# Shaping a nanobody against a DUF433 protein

The target is a DUF433 domain-containing protein from Alphaproteobacteria. The site combines its extended N-terminal segment with a largely hydrophobic patch of helices and loops.

Target sequence: MTIKVAVRSDVVCDPTVMSGDPVVRGTRVPAETILAYLRAGYSAQEIFTDYPSLPIDGIDAVIRWAEATHGADWRSPETAAADR

Starting nanobody: QVQLQESGGGLVQAGGSLRLSCTTSGFDSDFDFLSWFRQAPGEEREFVGAIRVRSDSTDYADSVEGRFTISRDNAKNTFYLQMNSLKTEDTAVYYCARLKVELISGTLIITADVWGQGTQVTVSS

Folding the sequences together gives this model.
């Protein structure tokens, strides 16, 4: 059964964290770094392994941020994301 | 068959504490998170918190952060939700669930393999 855990994580800019670069709230994980993993086709497990501080919905937070920042095509042809 | 069994629910005064247990029927590591949810009457199931199976890192909903703690039994198949400083707003049926997390075509899919039957927590003023 698919569930909606999602409510809480977002991407934020805090001047005291990573000089204000966008990070997943409550972490020092840069949103742009997670976006790069997503575009490269890494699995959720690989991302969580490399960034263990991510909350359960942290990847989803980056996806929402990427869509807001780059549009619906955020993984799309300019970044060479093929169907995966 | 993998099964989840919650226990430890009951009636407690506001400001009090209660510990819930969630026992899984195996040592299977095929899931990514053990999570607690709650549902008050007329509401959707609400995320409470999760513990990541491989690292024991935890995260919590804002409404319970600092008051609730998830832990697991040493080498056993039991997980706990310690609830402190309880409020009447915490009244709900509490469920545990085993979750898998996958990225499929750039979409995050969270699937509950198994749900418990739920245990009632009632916080009186």
């Amino acid at each position: 059964m698919t569930i909606k855990v999602a409510v809480r994580s977002d991407v934020v800019c805090d001047p005291t964290v990573m000089s204000g670069d966008p990070v997943v709230r409550g972490t020092r994980v840069p949103a742009e770094t997670i976006l790069a993993y997503l575009r490269a086709g890494y699995s959720a497990q690989e991302i969580f392994t490399d960034y263990p501080s991510l909350p359960i919905d942290g990847i989803d937070a980056v996806i929402r941020w990427a869509e807001a920042t780059h549009g619906a095509d955020w993984r799309s042809p300019e970044t060479a994301a093929a169907d995966r | 068959q993998v099964q989840l069994q919650e226990s430890g629910g009951g009636l407690v005064q506001a400001g009090g504490s209660l510990r819930l247990s969630c026992t899984t029927s195996g040592f299977d590591s095929d899931f990514d998170f053990l999570s607690w949810f709650r549902q008050a009457p007329g509401e959707e199931r609400e995320f409470v918190g999760a513990i990541r199976v491989r690292s024991d890192s935890t995260d919590y909903a804002d409404s319970v952060e600092g008051r609730f703690t998830i832990s697991r039994d040493n080498a056993k198949n039991t997980f706990y939700l310690q609830m402190n400083s309880l409020k009447t707003e915490d009244t709900a049926v509490y469920y545990c669930a085993r979750l898998k997390v996958e990225l499929i075509s750039g979409t995050l899919i969270i699937t509950a393999d198994v749900w418990g039957q739920g245990t009632q927590v009632t916080v009186s003023s």

All structures and outcomes here are computed, and none has been checked by experiment. Residues are numbered sequentially along each chain, not by an antibody scheme. Substitutions are always in the binder, and each design is compared with its parent, the best design so far.

## The central patch and the N-terminal segment

Should the pair R52->Y and L108->E be avoided? Yes, predicted binding drops sharply. In the parent, R52 of CDR2 lies against target F48 and hydrogen-bonds to its backbone, while L108 of CDR3 rests on target I59 and D60. Glutamate there could repel the acidic D60, but the design has no reliable pose, and either substitution may be responsible.

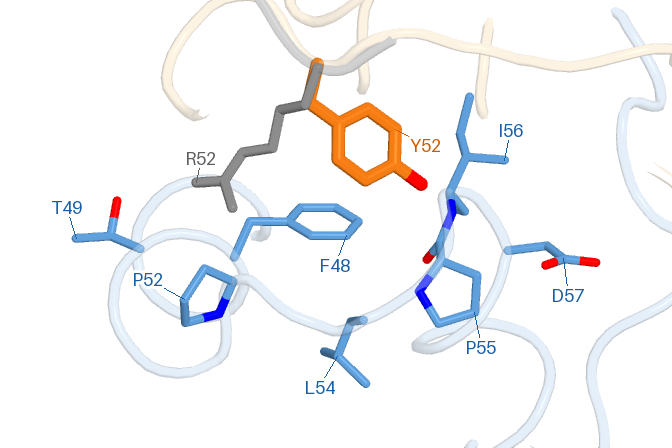
R52->Y overlaid on the parent's pose near target F48, T49 and P52, with the old side chain gray, the new one orange and target residues blue. Each close-up shows one of several predicted models, with close polar atoms joined by dashes; the text counts only contacts that most of the models share.

Is L99->W likely to harm binding? Yes, the predicted loss is large. L99 in CDR3 sits against target I3, as do binder F37, I110 and A112. With tryptophan the binder cannot be placed with confidence, which suggests that this crowded spot has no room for a double ring.

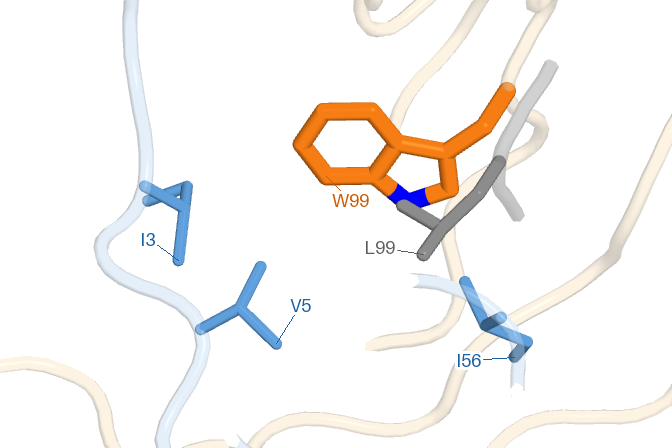
L99->W beside target I3, V5 and I56.

Does S57->T strengthen the binder's hold? No, predicted binding stays roughly where it was, and the parent is kept. Either side chain at this CDR2 position only grazes target P52, so the added methyl group seems to have little to do. Binder G106 gains a backbone hydrogen bond to target R75, without evident benefit.

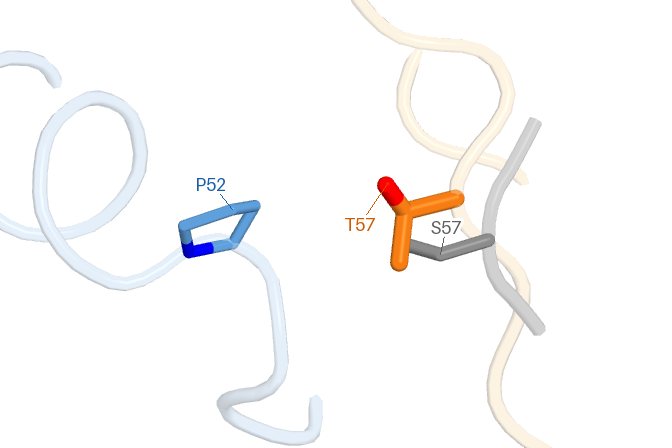
S57->T beside target P52.

Is it best to avoid combining F33->G, L103->I and G106->R? Yes, modelled binding falls. The parent's F33 in CDR1 covers target F48 and I56. In CDR3, L103 meets target L38, A44 and I59, and G106 skims target I63, W74 and R75. Removing the phenyl ring plausibly uncovers hydrophobic surface, though no dependable pose emerges and the effects cannot be separated.

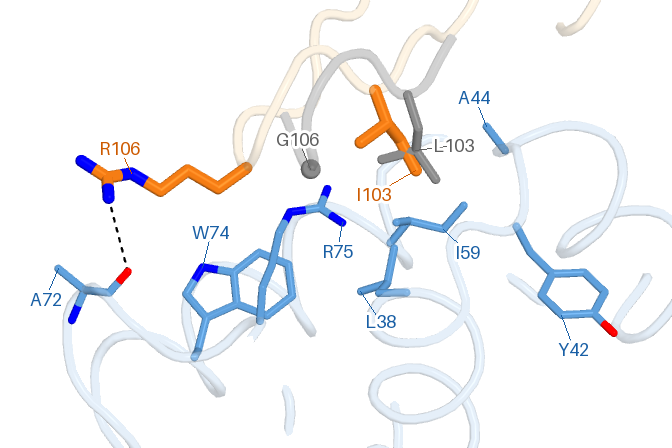
L103->I and G106->R with target L38, A44, I59, W74 and R75.

Are D32->S, R52->F and L103->Q likely to do harm together? Yes, binding is expected to weaken, and the pose is uncertain. In the parent, D32 of CDR1 hydrogen-bonds to target Q45. Phenylalanine cannot replace the bond from binder R52 to the backbone of target F48, and glutamine would bring a polar amide to the nonpolar target L38, A44 and I59. Any of these changes could contribute.

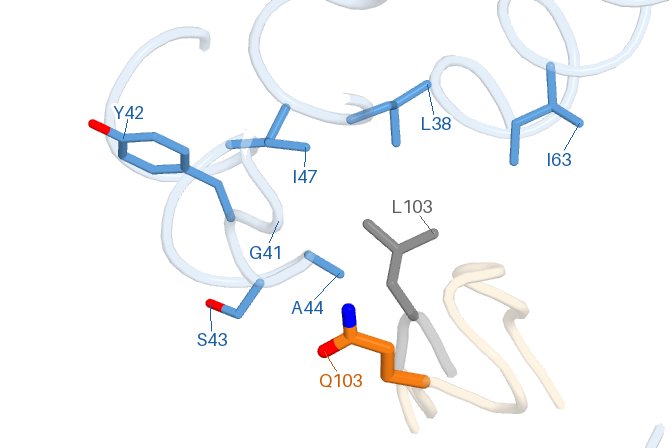
L103->Q overlaid on the parent's pose near target L38, A44 and I47.

Does A112->Y tighten the hold on the target? No, predicted binding gets much weaker. The parent's A112 in CDR3 pairs its backbone with that of target M1 and tucks against target I3. Tyrosine may be too bulky to let the chains lie so close, although there is no trustworthy pose to show it.

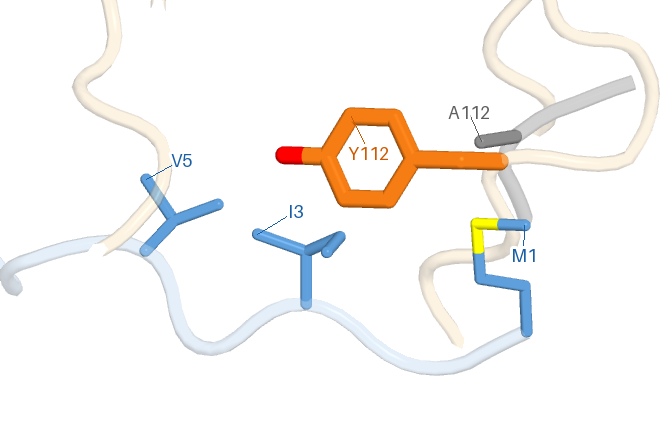
A112->Y beside target M1, I3 and V5.

Should the CDR3 set L103->F, S105->G and I110->L be avoided? Yes, computed binding falls steeply, leaving no convincing pose. The parent's I110 pairs backbones with target I3 and nestles against I3 and V5, while its S105 backbone bonds to target R75. Leucine may support that pairing less well, glycine may loosen the loop, and phenylalanine may overfill the space by target L38 and A44.

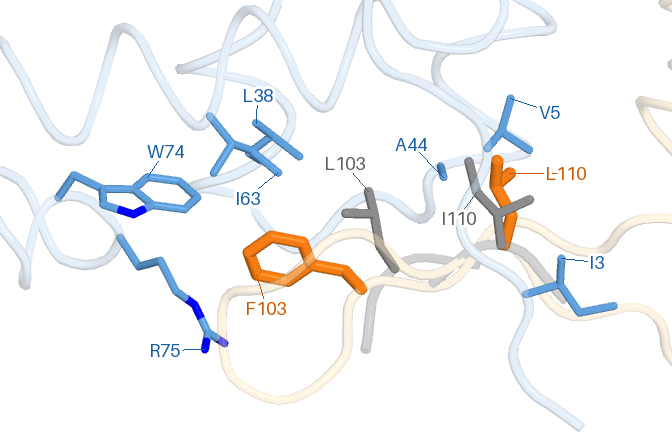
L103->F and I110->L with target I3, V5, L38 and A44.

## Around target F48 and I56

Are S57->T, V101->A and I109->V likely to be harmful? No, they are predicted to be neutral, and the parent stays. In CDR3, alanine gives up V101's backbone bond to target Q45 and most of its contact with target F48, while position 109 still only brushes target T2. Binder L103 loses contact with target I59, but T57 now bonds to the backbone of target P52. These shifts may be minor, or may cancel.

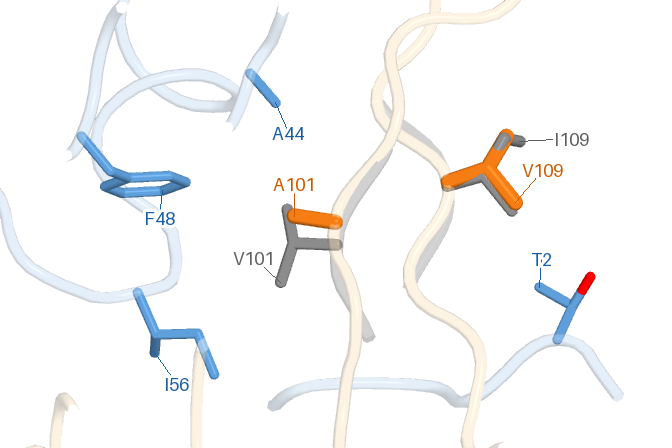
V101->A and I109->V with target T2, A44 and F48.

Does F33->I improve the grip? No, modelled binding is about the same, so the substitution is not kept. Isoleucine retains the contact with target I56 but no longer reaches target F48. Binder F31 settles against target Q45, and binder R52 trades its bond to the F48 backbone for bonds to the backbones of target P52 and L54, perhaps compensating for the missing ring.

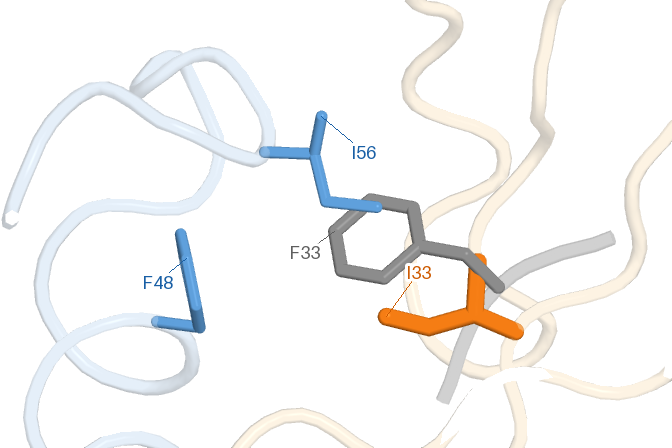
F33->I beside target F48 and I56.

Is L99->F with L103->T a pairing to avoid? Yes, predicted binding drops a long way, and no pose is reliable. An aromatic ring again replaces the leucine that meets target I3, consistent with crowding there. Threonine is also shorter and more polar than the leucine facing target L38, A44 and I59, so both substitutions may cost something.

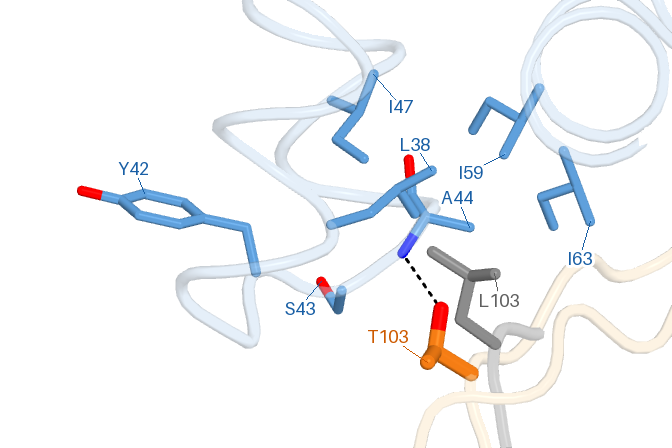
L103->T among target L38, A44 and I59.

Would D32->N, D59->Y and L103->M be likely to hurt? Yes, weaker binding is predicted. The parent's D59 in CDR2 lies on target P55 and bonds to the backbone of target I56, a close fit that tyrosine is unlikely to reproduce. Asparagine removes a charge beside target Q45, and methionine offers target L38 a more flexible partner. With the pose unsettled, the cause remains open.

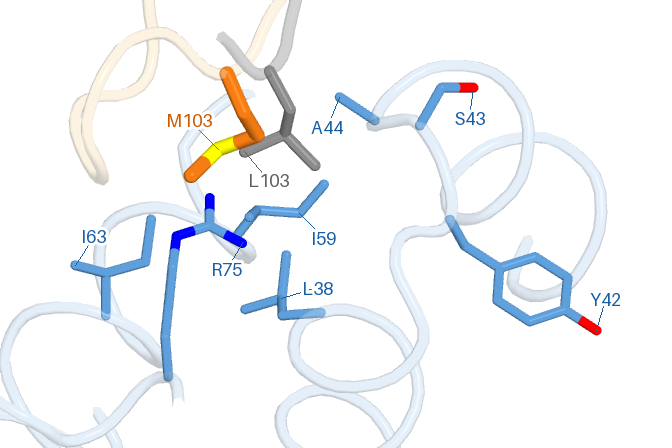
L103->M among target L38, A44, I59 and I63.

Does L108->Y strengthen the binder's hold? Yes, predicted binding is far stronger, and this design becomes the parent. Tyrosine keeps leucine's contacts with target I59 and D60, extends to target F48 and hydrogen-bonds to the backbone of target I56. Elsewhere, binder R52 gains a bond to target T49, and A112 loses its packing against target I3. Tyrosine probably suits this spot because its ring covers hydrophobic surface while its hydroxyl finds a polar backbone partner.

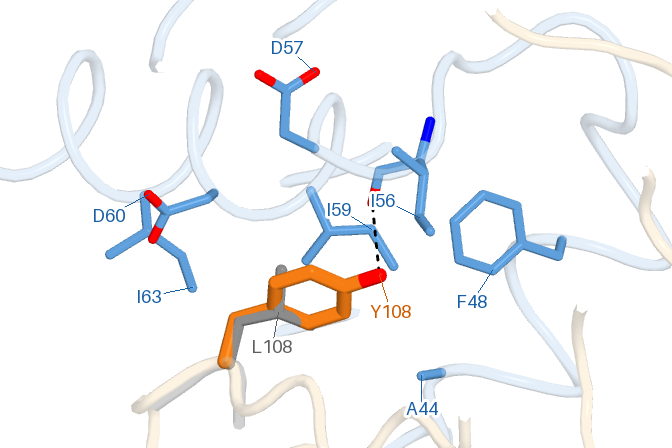
L108->Y among target F48, I56, I59 and D60.

## The target's P52 loop and R75 edge

Should S105->Q be avoided? Not necessarily; it is predicted to be neutral, though it is not carried forward. Both residues bond to target R75 through their own backbone, which may explain why the swap matters so little. Binder W115 also picks up a contact with target I3.

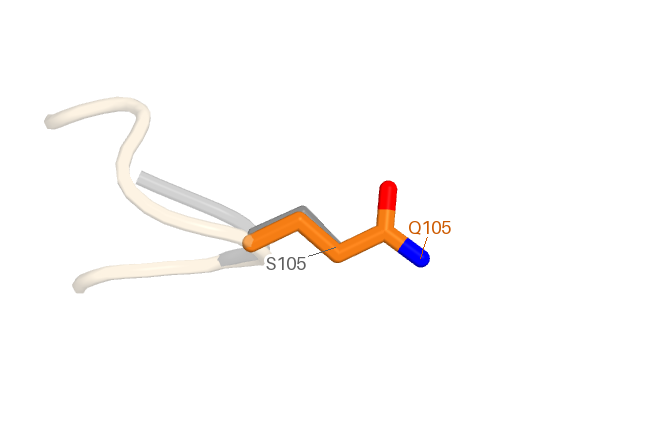
S105->Q, with no target residue near enough to be drawn.

Are R52->Q and S57->R likely to harm binding? No, they are predicted to help, and both pass into the new parent. Glutamine stays against target F48 but drops the bond to target T49. Where serine bonds to the backbone of target P52, arginine bonds to that of S53 and stretches along target S53, L54 and P55. An unfavorable approach between binder D59 and target D57, both negative, also disappears. Broader coverage and less repulsion could explain the gain, but neither substitution can be credited alone.

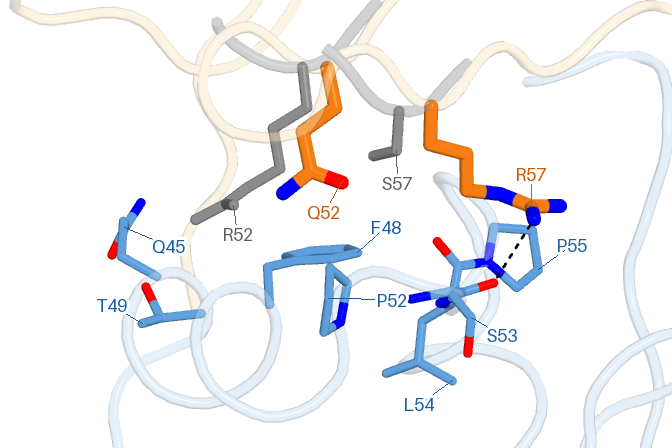
S57->R and R52->Q with target F48, T49, S53, L54 and P55.

Do V101->A, L103->I and S105->R make the hold firmer? Yes, modelled binding strengthens, making this design the parent. Isoleucine preserves the contacts with target L38, A44 and I59. A101 keeps only a light touch on target A44 and F48, as R105 does on target R75, and both positions lose their backbone hydrogen bonds. Binder Q52 gains a bond to the backbone of target L54, while R57 stops packing against target S53. These contacts do not readily explain the improvement.

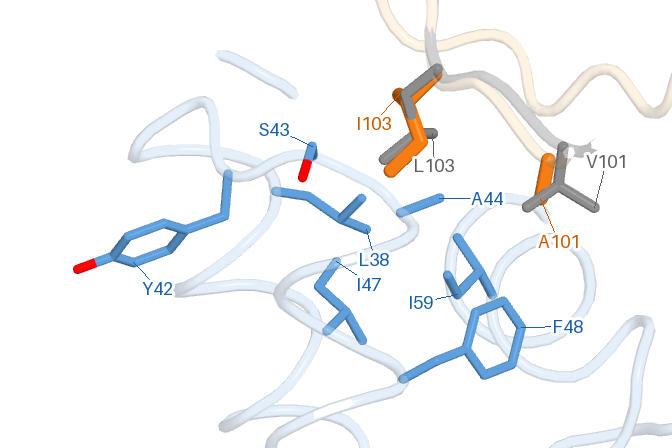
L103->I and V101->A with target L38, A44, F48 and I59.

Should the combination Q52->F, R105->Q and G106->Q be avoided? Yes, expected binding drops heavily, and the parent stands. Phenylalanine still meets target F48 but loses the bond to the backbone of target L54. Q105 makes a backbone bond to target R75, and Q106 leans on target W74 and R75, so new contacts are no guarantee of a gain. The lost polar bond or the loss of glycine's flexibility may outweigh them.

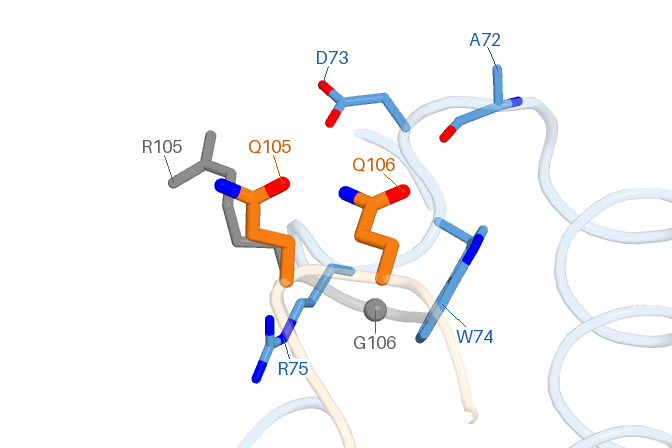
G106->Q and R105->Q near target W74 and R75.

Are Q52->R, R57->S and Y108->L, which restore starting residues, likely to be harmful? Yes, predicted binding is much weaker, so none is kept. Leucine loses tyrosine's contact with target F48 and its bond to the backbone of target I56. Serine lets go of target S53, L54 and P55, and R52 keeps the bond to target L54 but leaves F48. Renewed packing elsewhere on target I3 and F48 does not compensate, in keeping with the earlier gains at these positions.

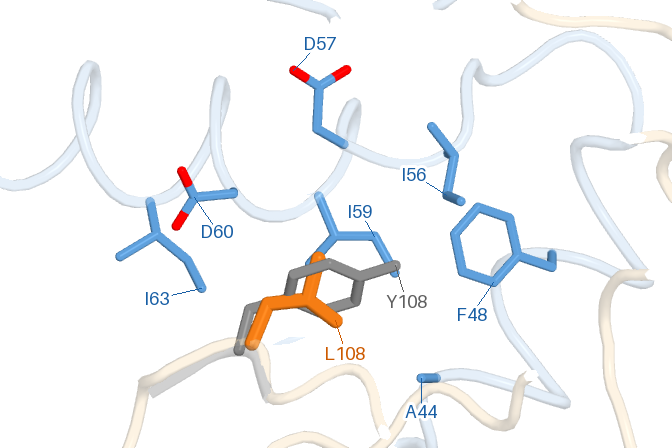
Y108->L among target F48, I56, I59 and D60.

## The whole interface

The best design overall carries R52->Q, S57->R, V101->A, L103->I, S105->R and L108->Y. Its interface is modelled with confidence, and it is predicted to bind far better than the starting nanobody.

Final sequence: QVQLQESGGGLVQAGGSLRLSCTTSGFDSDFDFLSWFRQAPGEEREFVGAIQVRSDRTDYADSVEGRFTISRDNAKNTFYLQMNSLKTEDTAVYYCARLKAEIIRGTYIITADVWGQGTQVTVSS

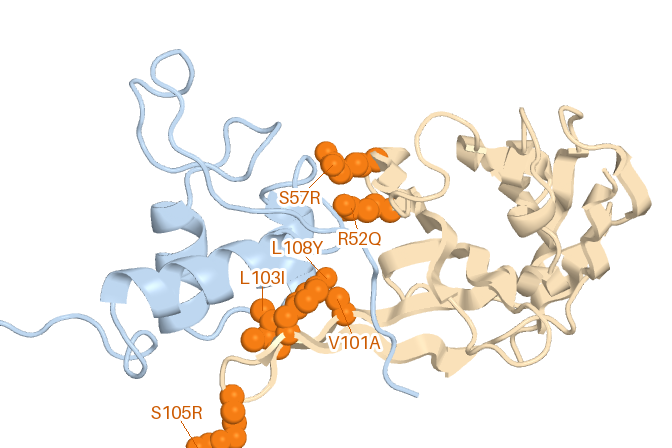
The final complex, with the target pale blue, the binder pale orange and side chains that differ from the start as orange spheres.

What does this target want from a binder? The predictions favor side chains that cover its hydrophobic patch while hydrogen-bonding to the adjoining loop backbone. Tyrosine at binder position 108 is the clearest case, and the only substitution that improves predicted binding when tried alone. In CDR2, they favor glutamine at 52 together with arginine at 57, which join binder S55 and D59 in bonding along the target backbone from P52 to I56.

The predictions also favor a hydrophobic residue at binder position 33, either phenylalanine or isoleucine, and leucine or isoleucine at 103. Binder I110 and A112 pair backbones with the target's N-terminal segment, which framework F37, F47 and W115 help to cover, and binder D62 forms a salt bridge with target R8. Position 101 can be small, and 105 accepts several polar residues.

The clearest things to avoid are bulky aromatic rings at binder positions 99 and 112, near target I3. Designs with an aromatic residue at 52 or 59, glutamate at 108, glycine at 33, a polar residue at 103 or a large one at 106 are also predicted to bind worse, though those substitutions appear only alongside others.